The target is a ferrous iron transporter FeoA-like domain-containing protein from the Terrabacteria group.

Target sequence: MPLTIAPIETDLTILKLTLTDEKLLKHLESLGFVSGASIKILARNKSGHIIQIQEGRLALDFDVSNHILVKW

Starting nanobody, numbered sequentially along the chain: QVQLVESGGGLVQAGGSLRLSCAVSGRSVSTYSTGWFRQAPGKEREFVATILPGGGETLYADSVKGRFTISRDTAKNMVFLQMNSLKIEDTALYYCAVAKSPHLIEFDSTDEYAYWGQGTQVTVSS

In silico complex, binder last:
């Protein structure tokens, strides 16, 4: 399921990233966006998602969020 | 070409207020995040605030939350930083910066921003 339809304030598990932009994909992977990683949506708004991953917070727009597949 | 021009800095007493402006040309502040960073002497440039494209969600460093407000005027392509309840620790050279990409991810990292202004000095005295 894409991150864009996942529930907020819920522990989510990353299944895979379907991004085609190699630089963006490697950037996200370096930040811990890998299969099996746990993330949480702190906020969803018109600009996209604020994500908690590990000990950090990140901003993801809707285009990027649609390419992050998660389960819960 | 992308240019950013900051203005509004100056000398102010602790507890006072200042409003910084950033005029942006060559990039739309509605499409790219524009943010504020600051650098005190002998320190690294640190994140202050940014405003995301599209819906305009605002993000702040913990040290300025509740005191500073970032805003934009998309018609004039300007970004502003209202600074209230200023502290001596807020003394720094303040820079505005525009994101490299519409996909701003590490919103508080200087590496995410490609274009920078020359800075405007804010000095807070006791």
């Amino acid at each position: 399921m894409p991150l864009t339809i996942a529930p907020i304030e819920t522990d989510l598990t990353i299944l895979k990233l379907t991004l085609t932009d190699e630089k963006l994909l490697k950037h996200l992977e370096s930040l811990g966006f890998v299969s099996g990683a746990s993330i949480k949506i702190l906020a969803r708004n018109k600009s996209g998602h604020i994500i908690q991953i590990q000990e950090g917070r990140l901003a993801l727009d809707f285009d990027v969020s649609n390419h992050i597949l998660v389960k819960w | 070409q992308v240019q950013l021009v900051e203005s509004g800095g100056g000398l102010v007493q602790a507890g006072g207020s200042l409003r910084l402006s950033c005029a942006v040309s060559g990039r739309s502040v509605s499409t790219y995040s524009t943010g504020w960073f600051r650098q005190a002497p002998g320190k690294e440039r640190e994140f202050v605030a940014t405003i995301l494209p599209g819906g305009g969600e605002t993000l702040y460093a913990d040290s300025v939350k509740g005191r500073f407000t970032i805003s934009r005027d998309t018609a004039k392509n300007m970004v502003f930083l209202q600074m209230n309840s200023l502290k001596i620790e807020d003394t720094a050279l303040y820079y505005c910066a525009v994101a490299k990409s519409p996909h701003l991810i590490e919103f508080d990292s200087t590496d995410e921003y490609a274009y920078w202004g020359q800075g405007t000095q804010v000095t807070v005295s006791s």

All structures and binding effects described here come from prediction, not from experiment.

## Variant 1: K100S and F107W

Swapping K100S and F107W together gives a better predicted binder. In the binder's CDR3, F107 lies against target R57 and L58, and the larger tryptophan ring also reaches I50 and A59. Position 100 makes no lasting contact as either lysine or serine. Broader coverage of the target's strands is the likely benefit, though the swaps are not tested separately. Both are carried forward.

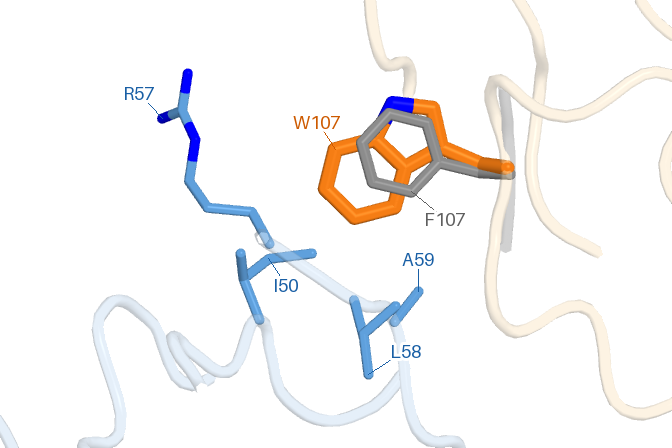
F107W is shown with the old side chain in gray, the new one in orange, and target I50, R57, L58 and A59 in blue. Only one of the repeated predictions is pictured each time, with dashes for its possible hydrogen bonds; a bond that most other predictions lack is treated as absent in the text.

## Variant 2: L104F and D108E

The CDR3 swaps L104F and D108E leave predicted binding about the same. Binder L104 only grazes target A59, whereas phenylalanine settles against L24, H27, L28, L31 and L60. The longer E108 forms a salt bridge with target R57 that aspartate does not. The contacts do not explain why these additions bring no gain, and neither swap is kept.

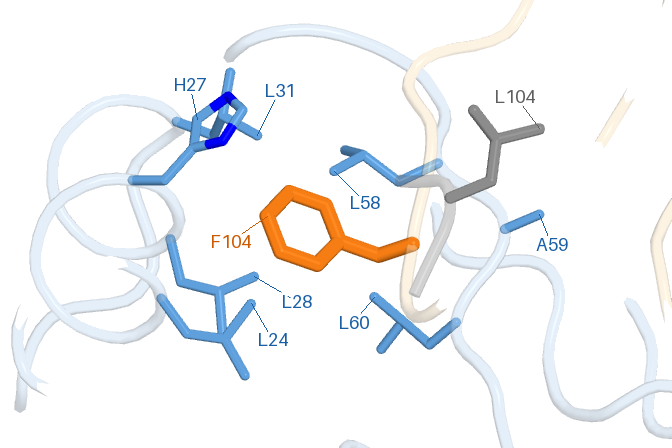
L104F is shown with target L24, H27, L28, L31, L58, A59 and L60.

## Variant 3: L59R and L104K

L59R with L104K is strongly disfavored by the calculation. Binder L59, in CDR2, normally rests against target I50, and L104 lies beside target A59. The variant cannot be placed reliably on the target, so its contacts are unknown. Both swaps put a positive charge near nonpolar surface, where it may be costly to strip of water.

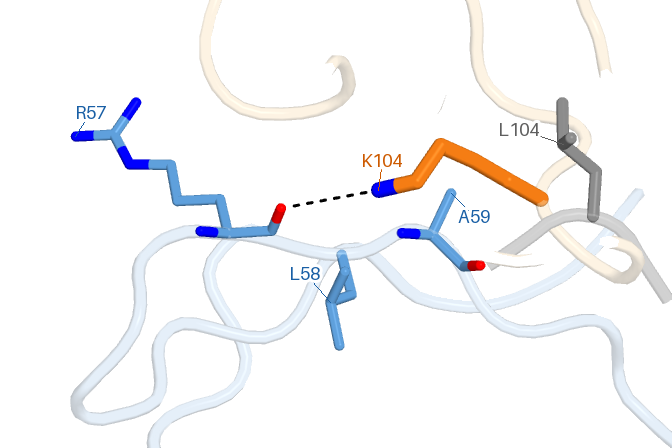
L104K is shown with target R57, L58 and A59.

## Variant 4: E106N and W107F

Together, E106N and W107F are predicted to be harmless but no improvement. Binder N106 touches target L31 and L58, as glutamate does. F107 retains target R57 and L58 but gives up I50 and A59. Elsewhere, binder I105 gains contact with target L31, and binder G56 loses its backbone hydrogen bond to target S47. Phenylalanine is thus tolerable in this combination, but the best design so far keeps W107.

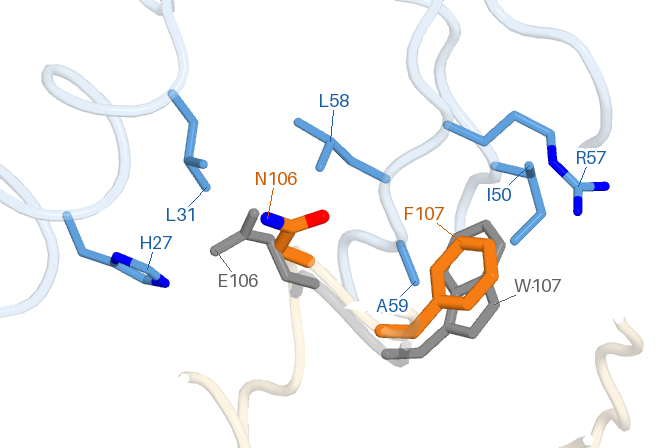
W107F and E106N are shown with target H27, L31, I50, R57, L58 and A59.

## Variant 5: E57Q and I105N

Combining E57Q and I105N produces a large predicted loss. Binder E57, in CDR2, touches target N45 and makes a backbone hydrogen bond to S47. Binder I105 sits against target L28, L58 and L60 while its backbone pairs with that of A59. No dependable model of the new complex emerges. A polar asparagine among those leucines is a plausible cause, although E57Q may contribute.

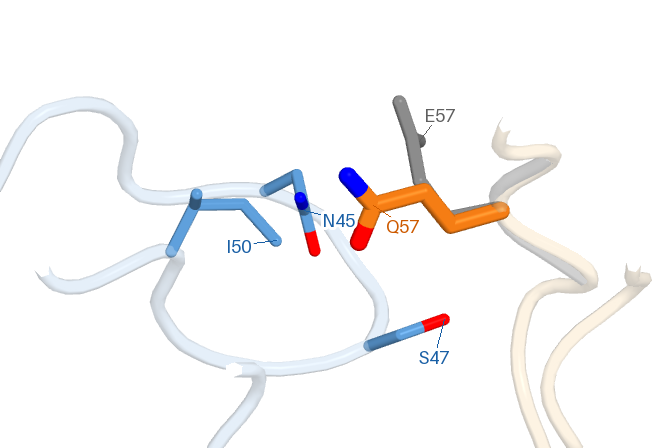
E57Q is shown near target N45, S47 and I50, with the variant laid onto the earlier design's pose.

## Variant 6: S101N and D108E

With S101N and D108E, the modelled interface improves. Neither original CDR3 residue holds a stable contact, but N101 now brushes target L24 and E108 forms a salt bridge with target R57. Glutamate's extra methylene probably brings its charge within reach of the arginine. The same bridge brought no net gain in variant 2, however, so it cannot take sole credit. Both swaps are kept.

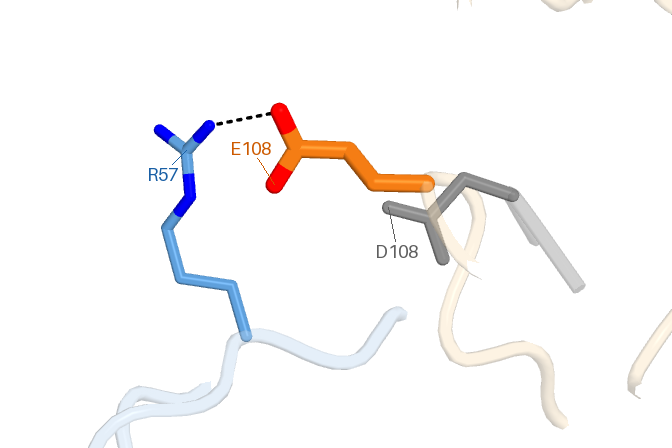
D108E is shown with target R57.

## Variant 7: L104I and E108D

L104I and E108D make a poorer predicted binder. In the best design so far, binder L104 contacts target L24, H27, L28 and L60. Isoleucine, which branches closer to the backbone, trades L24 and H27 for L31. The shorter D108 only skims target R57, losing the salt bridge, and binder E112 loses its hydrogen bond to target H27. Either swap could account for the decline.

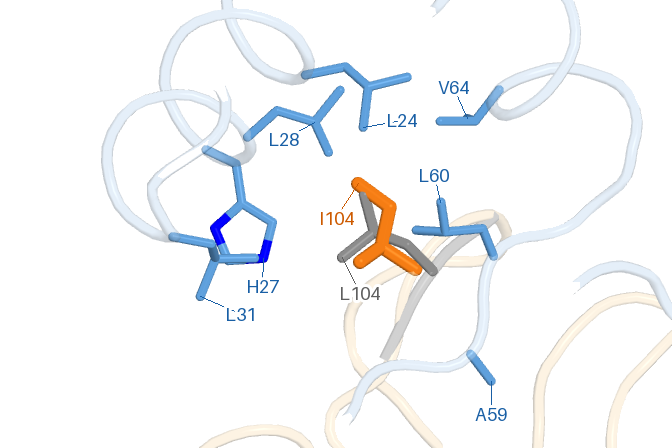
L104I is shown with target L24, H27, L28, L31, A59, L60 and V64.

## Variant 8: E57L and L104Y

The modelled interface deteriorates sharply with E57L and L104Y. Binder Y104 keeps leucine's contacts and adds a hydrogen bond to target H27, while binder E112 loses its own bond to that histidine. In CDR2, L57 touches target I50 instead of N45 and S47. Binder L52 and P53 also let go of target S47, although G55 gains a backbone bond to it. The cost may lie in this CDR2 rearrangement, in a hydroxyl placed among leucines, or in both.

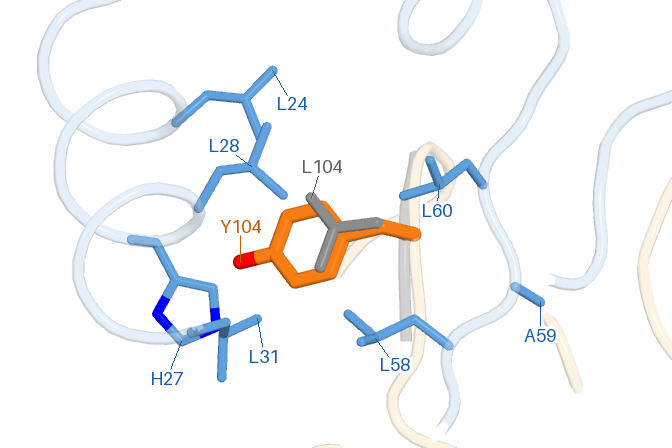
L104Y is shown with target L24, H27, L28, L31, L58, A59 and L60.

## Variant 9: P102D and H103N

The pair P102D and H103N is predicted to be very harmful. Binder H103 lies against target L24, D61 and V64 and hydrogen-bonds to D61, including backbone to backbone, while P102 lightly touches D61. The variant's position on the target is too uncertain to read. Asparagine removes the histidine ring, and aspartate both removes proline's rigidity and may repel target D61.

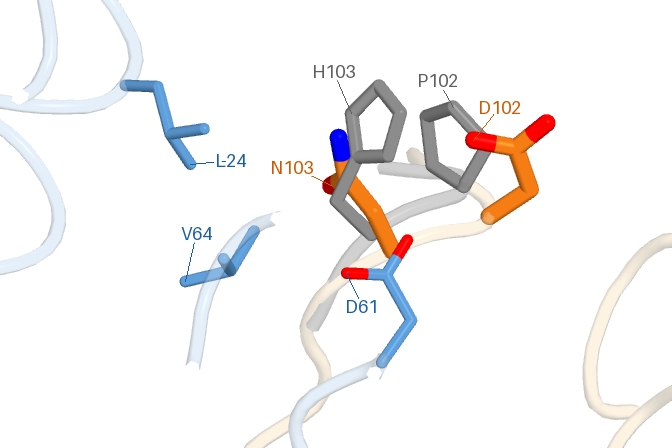
H103N and P102D are shown with target L24, D61 and V64.

## Variant 10: E106Q and D111G

E106Q with D111G yields a predicted gain. Binder Q106 keeps glutamate's glancing contacts with target L31, G56, R57 and L58 and adds one with E55. Position 111 has no regular partner before or after, and binder G55 gains a backbone hydrogen bond to target S47. Removing negative charge near target E55 may help, but the contacts change too little to settle the cause. Both swaps are carried forward.

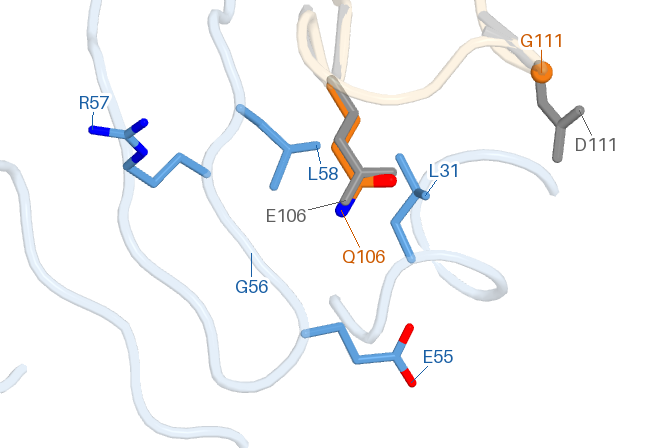
E106Q and D111G are shown with target L31, E55, G56, R57 and L58.

## Variant 11: L104F

On its own, L104F is favored by the calculation. Phenylalanine keeps leucine's contacts with target L24, H27, L28 and L60 and extends to L31 and V64. Binder N101 also settles against target L24, and binder E112 against target L31. The larger nonpolar ring appears to fill this mostly hydrophobic patch more completely. Its paired outing in variant 2 brought no gain, so the benefit may depend on the surrounding loop. F104 joins the best design so far.

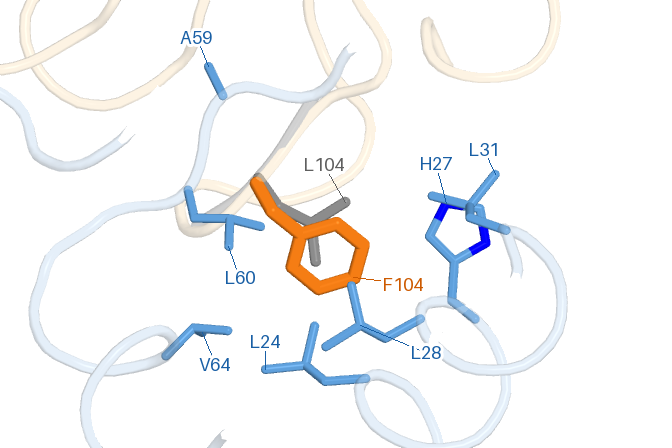
L104F is shown with target L24, H27, L28, L31, A59, L60 and V64.

## Variant 12: W107Y and E108Y

A predicted loss follows from W107Y and E108Y. Binder Y107 retains only target R57, giving up I50, L58 and A59. Y108 lies against R57 and hydrogen-bonds to its backbone, but a neutral ring cannot form glutamate's salt bridge. New CDR2 contacts with target K46 and S47 apparently do not make up for the reduced strand coverage and missing charge pair.

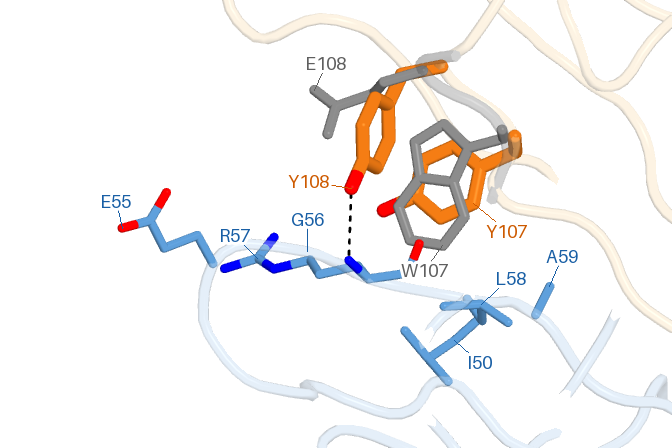
W107Y and E108Y are shown with target I50, E55, G56, R57, L58 and A59.

## Variant 13: F104L and I105V

The calculation disfavors F104L combined with I105V. Binder L104 no longer reaches target L31 or V64, and the supporting nonpolar contacts of binder N101 and E112 disappear. V105 preserves isoleucine's backbone hydrogen bond with target A59. This largely reverses variant 11, so losing the ring could explain the result without any harm from valine.

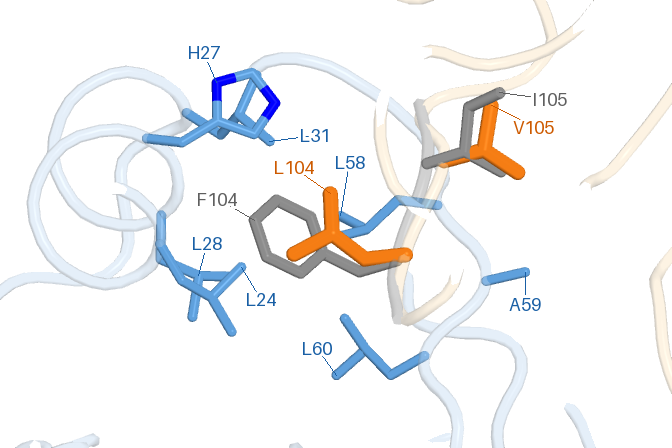
F104L and I105V are shown with target L24, H27, L28, L31, L58, A59 and L60.

## Variant 14: I105V and W107F

I105V and W107F give a much poorer predicted binder. Binder V105 still pairs with the backbone of target A59, but F107 loses contact with that alanine and binder F104 slips from target V64. A few contacts form elsewhere. Because W107F was tolerated in variant 4, shrinking two nearby side chains at once may be the problem, though the contacts hardly explain so large a loss.

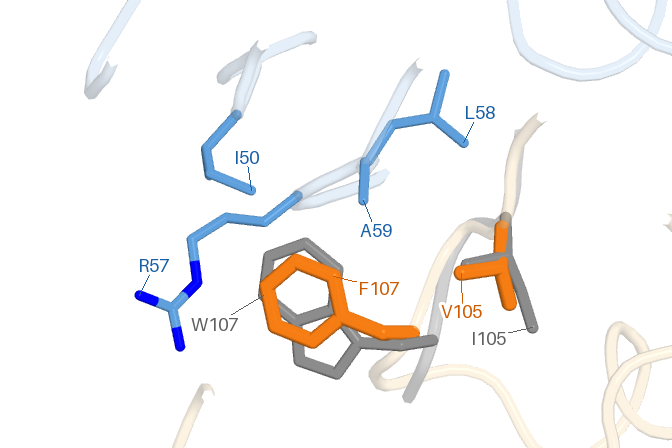
W107F and I105V are shown with target I50, R57, L58 and A59.

## Variant 15: E57L and I105Y

For E57L with I105Y, the predicted loss is severe. Binder E57 ordinarily touches target N45, and I105 pairs with the backbone of target A59, but this variant finds no convincing position on the target. A bulky tyrosine may crowd that pairing. E57L also appeared in the large loss of variant 8, so either swap could be responsible.

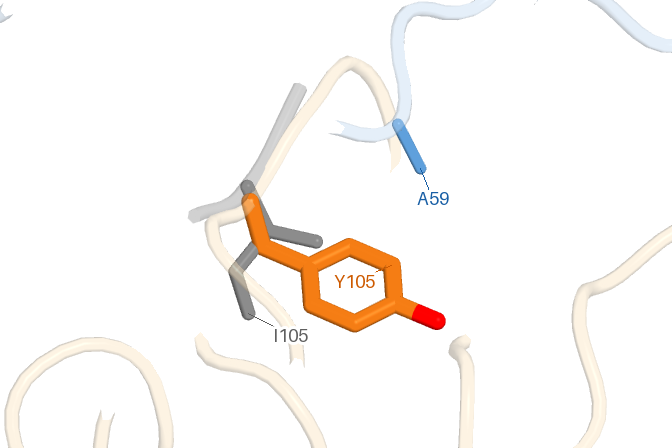
I105Y is shown with target A59.

## Variant 16: N101S and E112D

Shortening two CDR3 side chains through N101S and E112D is strongly disfavored by the calculation. Binder S101 loses asparagine's contact with target L24. D112 loses both glutamate's hydrogen bond to target H27 and its contact with L31, and binder F104 withdraws from target V64. Although D112 retains the charge, the result suggests that reach matters around the target's helix.

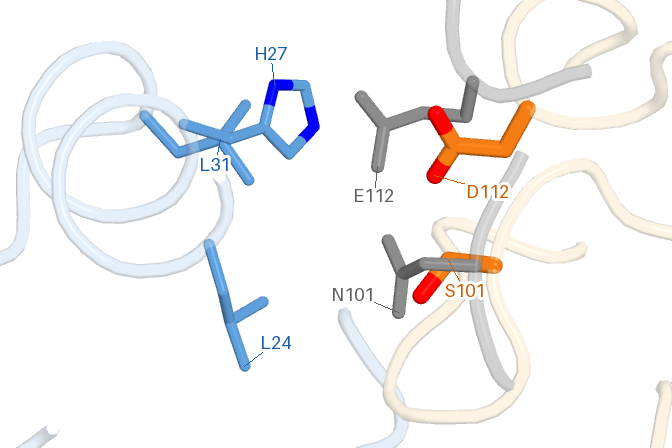
E112D and N101S are shown with target L24, H27 and L31.

## Variant 17: G55N and I105E

G55N and I105E cause the modelled interface to deteriorate greatly. In CDR2, N55 touches target K46 in place of glycine's backbone hydrogen bond to S47. Binder E105 keeps the backbone pairing with target A59, so that bond alone is not enough. A charge near the target's leucines may be costly, as may the loss of glycine's flexibility.

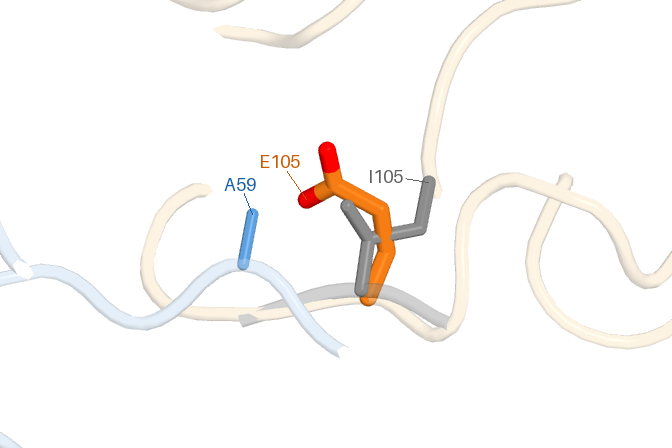
I105E is shown with target A59.

## Variant 18: F104Y and W107V

F104Y together with W107V is predicted to be highly harmful. Binder Y104 loses target L28, L31 and V64. The small V107 touches and backbone-bonds to target R57 but abandons I50, L58 and A59. Binder H103 also loses target L24 and V64. Despite new contacts with target R57 and I53, much nonpolar contact is gone, which probably explains the loss.

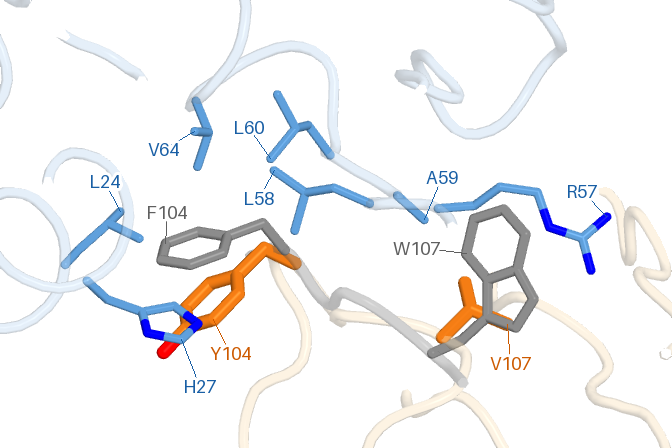
F104Y and W107V are shown with target L24, H27, R57, L58, A59, L60 and V64.

## Variant 19: P53G

The single swap P53G makes no appreciable difference to predicted binding. Binder P53, in CDR2, makes a backbone hydrogen bond to target S47, whereas glycine holds no persistent contact. That bond therefore seems dispensable in this design. The swap is not kept.

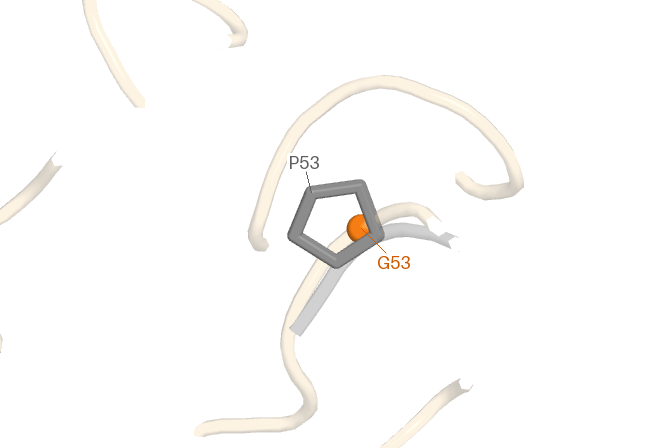
P53G is shown with no target residue close enough to be drawn.

## What the target wants

The best design overall is variant 11, a far better predicted binder than the start. It carries K100S, S101N, L104F, E106Q, F107W, D108E and D111G.

Final sequence: QVQLVESGGGLVQAGGSLRLSCAVSGRSVSTYSTGWFRQAPGKEREFVATILPGGGETLYADSVKGRFTISRDTAKNMVFLQMNSLKIEDTALYYCAVASNPHFIQWESTGEYAYWGQGTQVTVSS

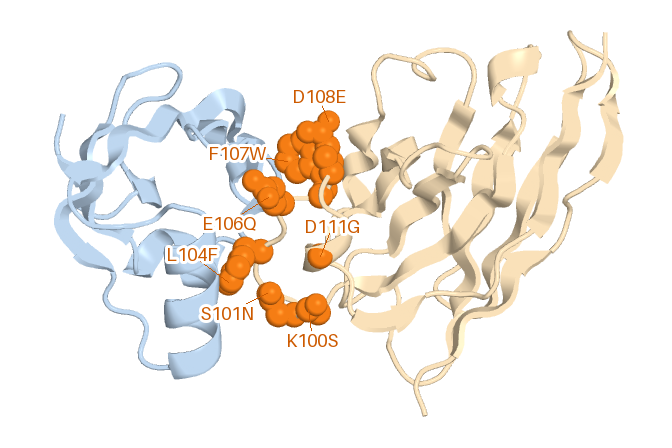
The final complex is shown with the target in pale blue, the binder in pale orange, and side chains that differ from the start as orange spheres.

The predictions favor an interface carried by CDR3, with large nonpolar rings at two sites. Binder F104 covers target L24, H27, L28, L31, L60 and V64, and is the only gain traced to a single swap. Binder W107 spans target I50, R57, L58 and A59. Between them, I105 pairs with the backbone of target A59, and every variant replacing it is a predicted loss, though always alongside another swap.

Around this core, the calculations favor polar side chains with sufficient reach. Binder H103 bonds to target D61, neutral Q106 to the backbone of target E55, and E112 to target H27. Binder E108 forms a salt bridge with target R57, and N101 rests against target L24. CDR2 adds contacts with target N45 and S47, of which the bond from binder P53 appears optional.

On the evidence of paired swaps, the predictions argue against charged or polar side chains at binder 104 and 105, valine or tyrosine at 107, aspartate at 108 or 112, and disturbing P102 and H103 or replacing E57.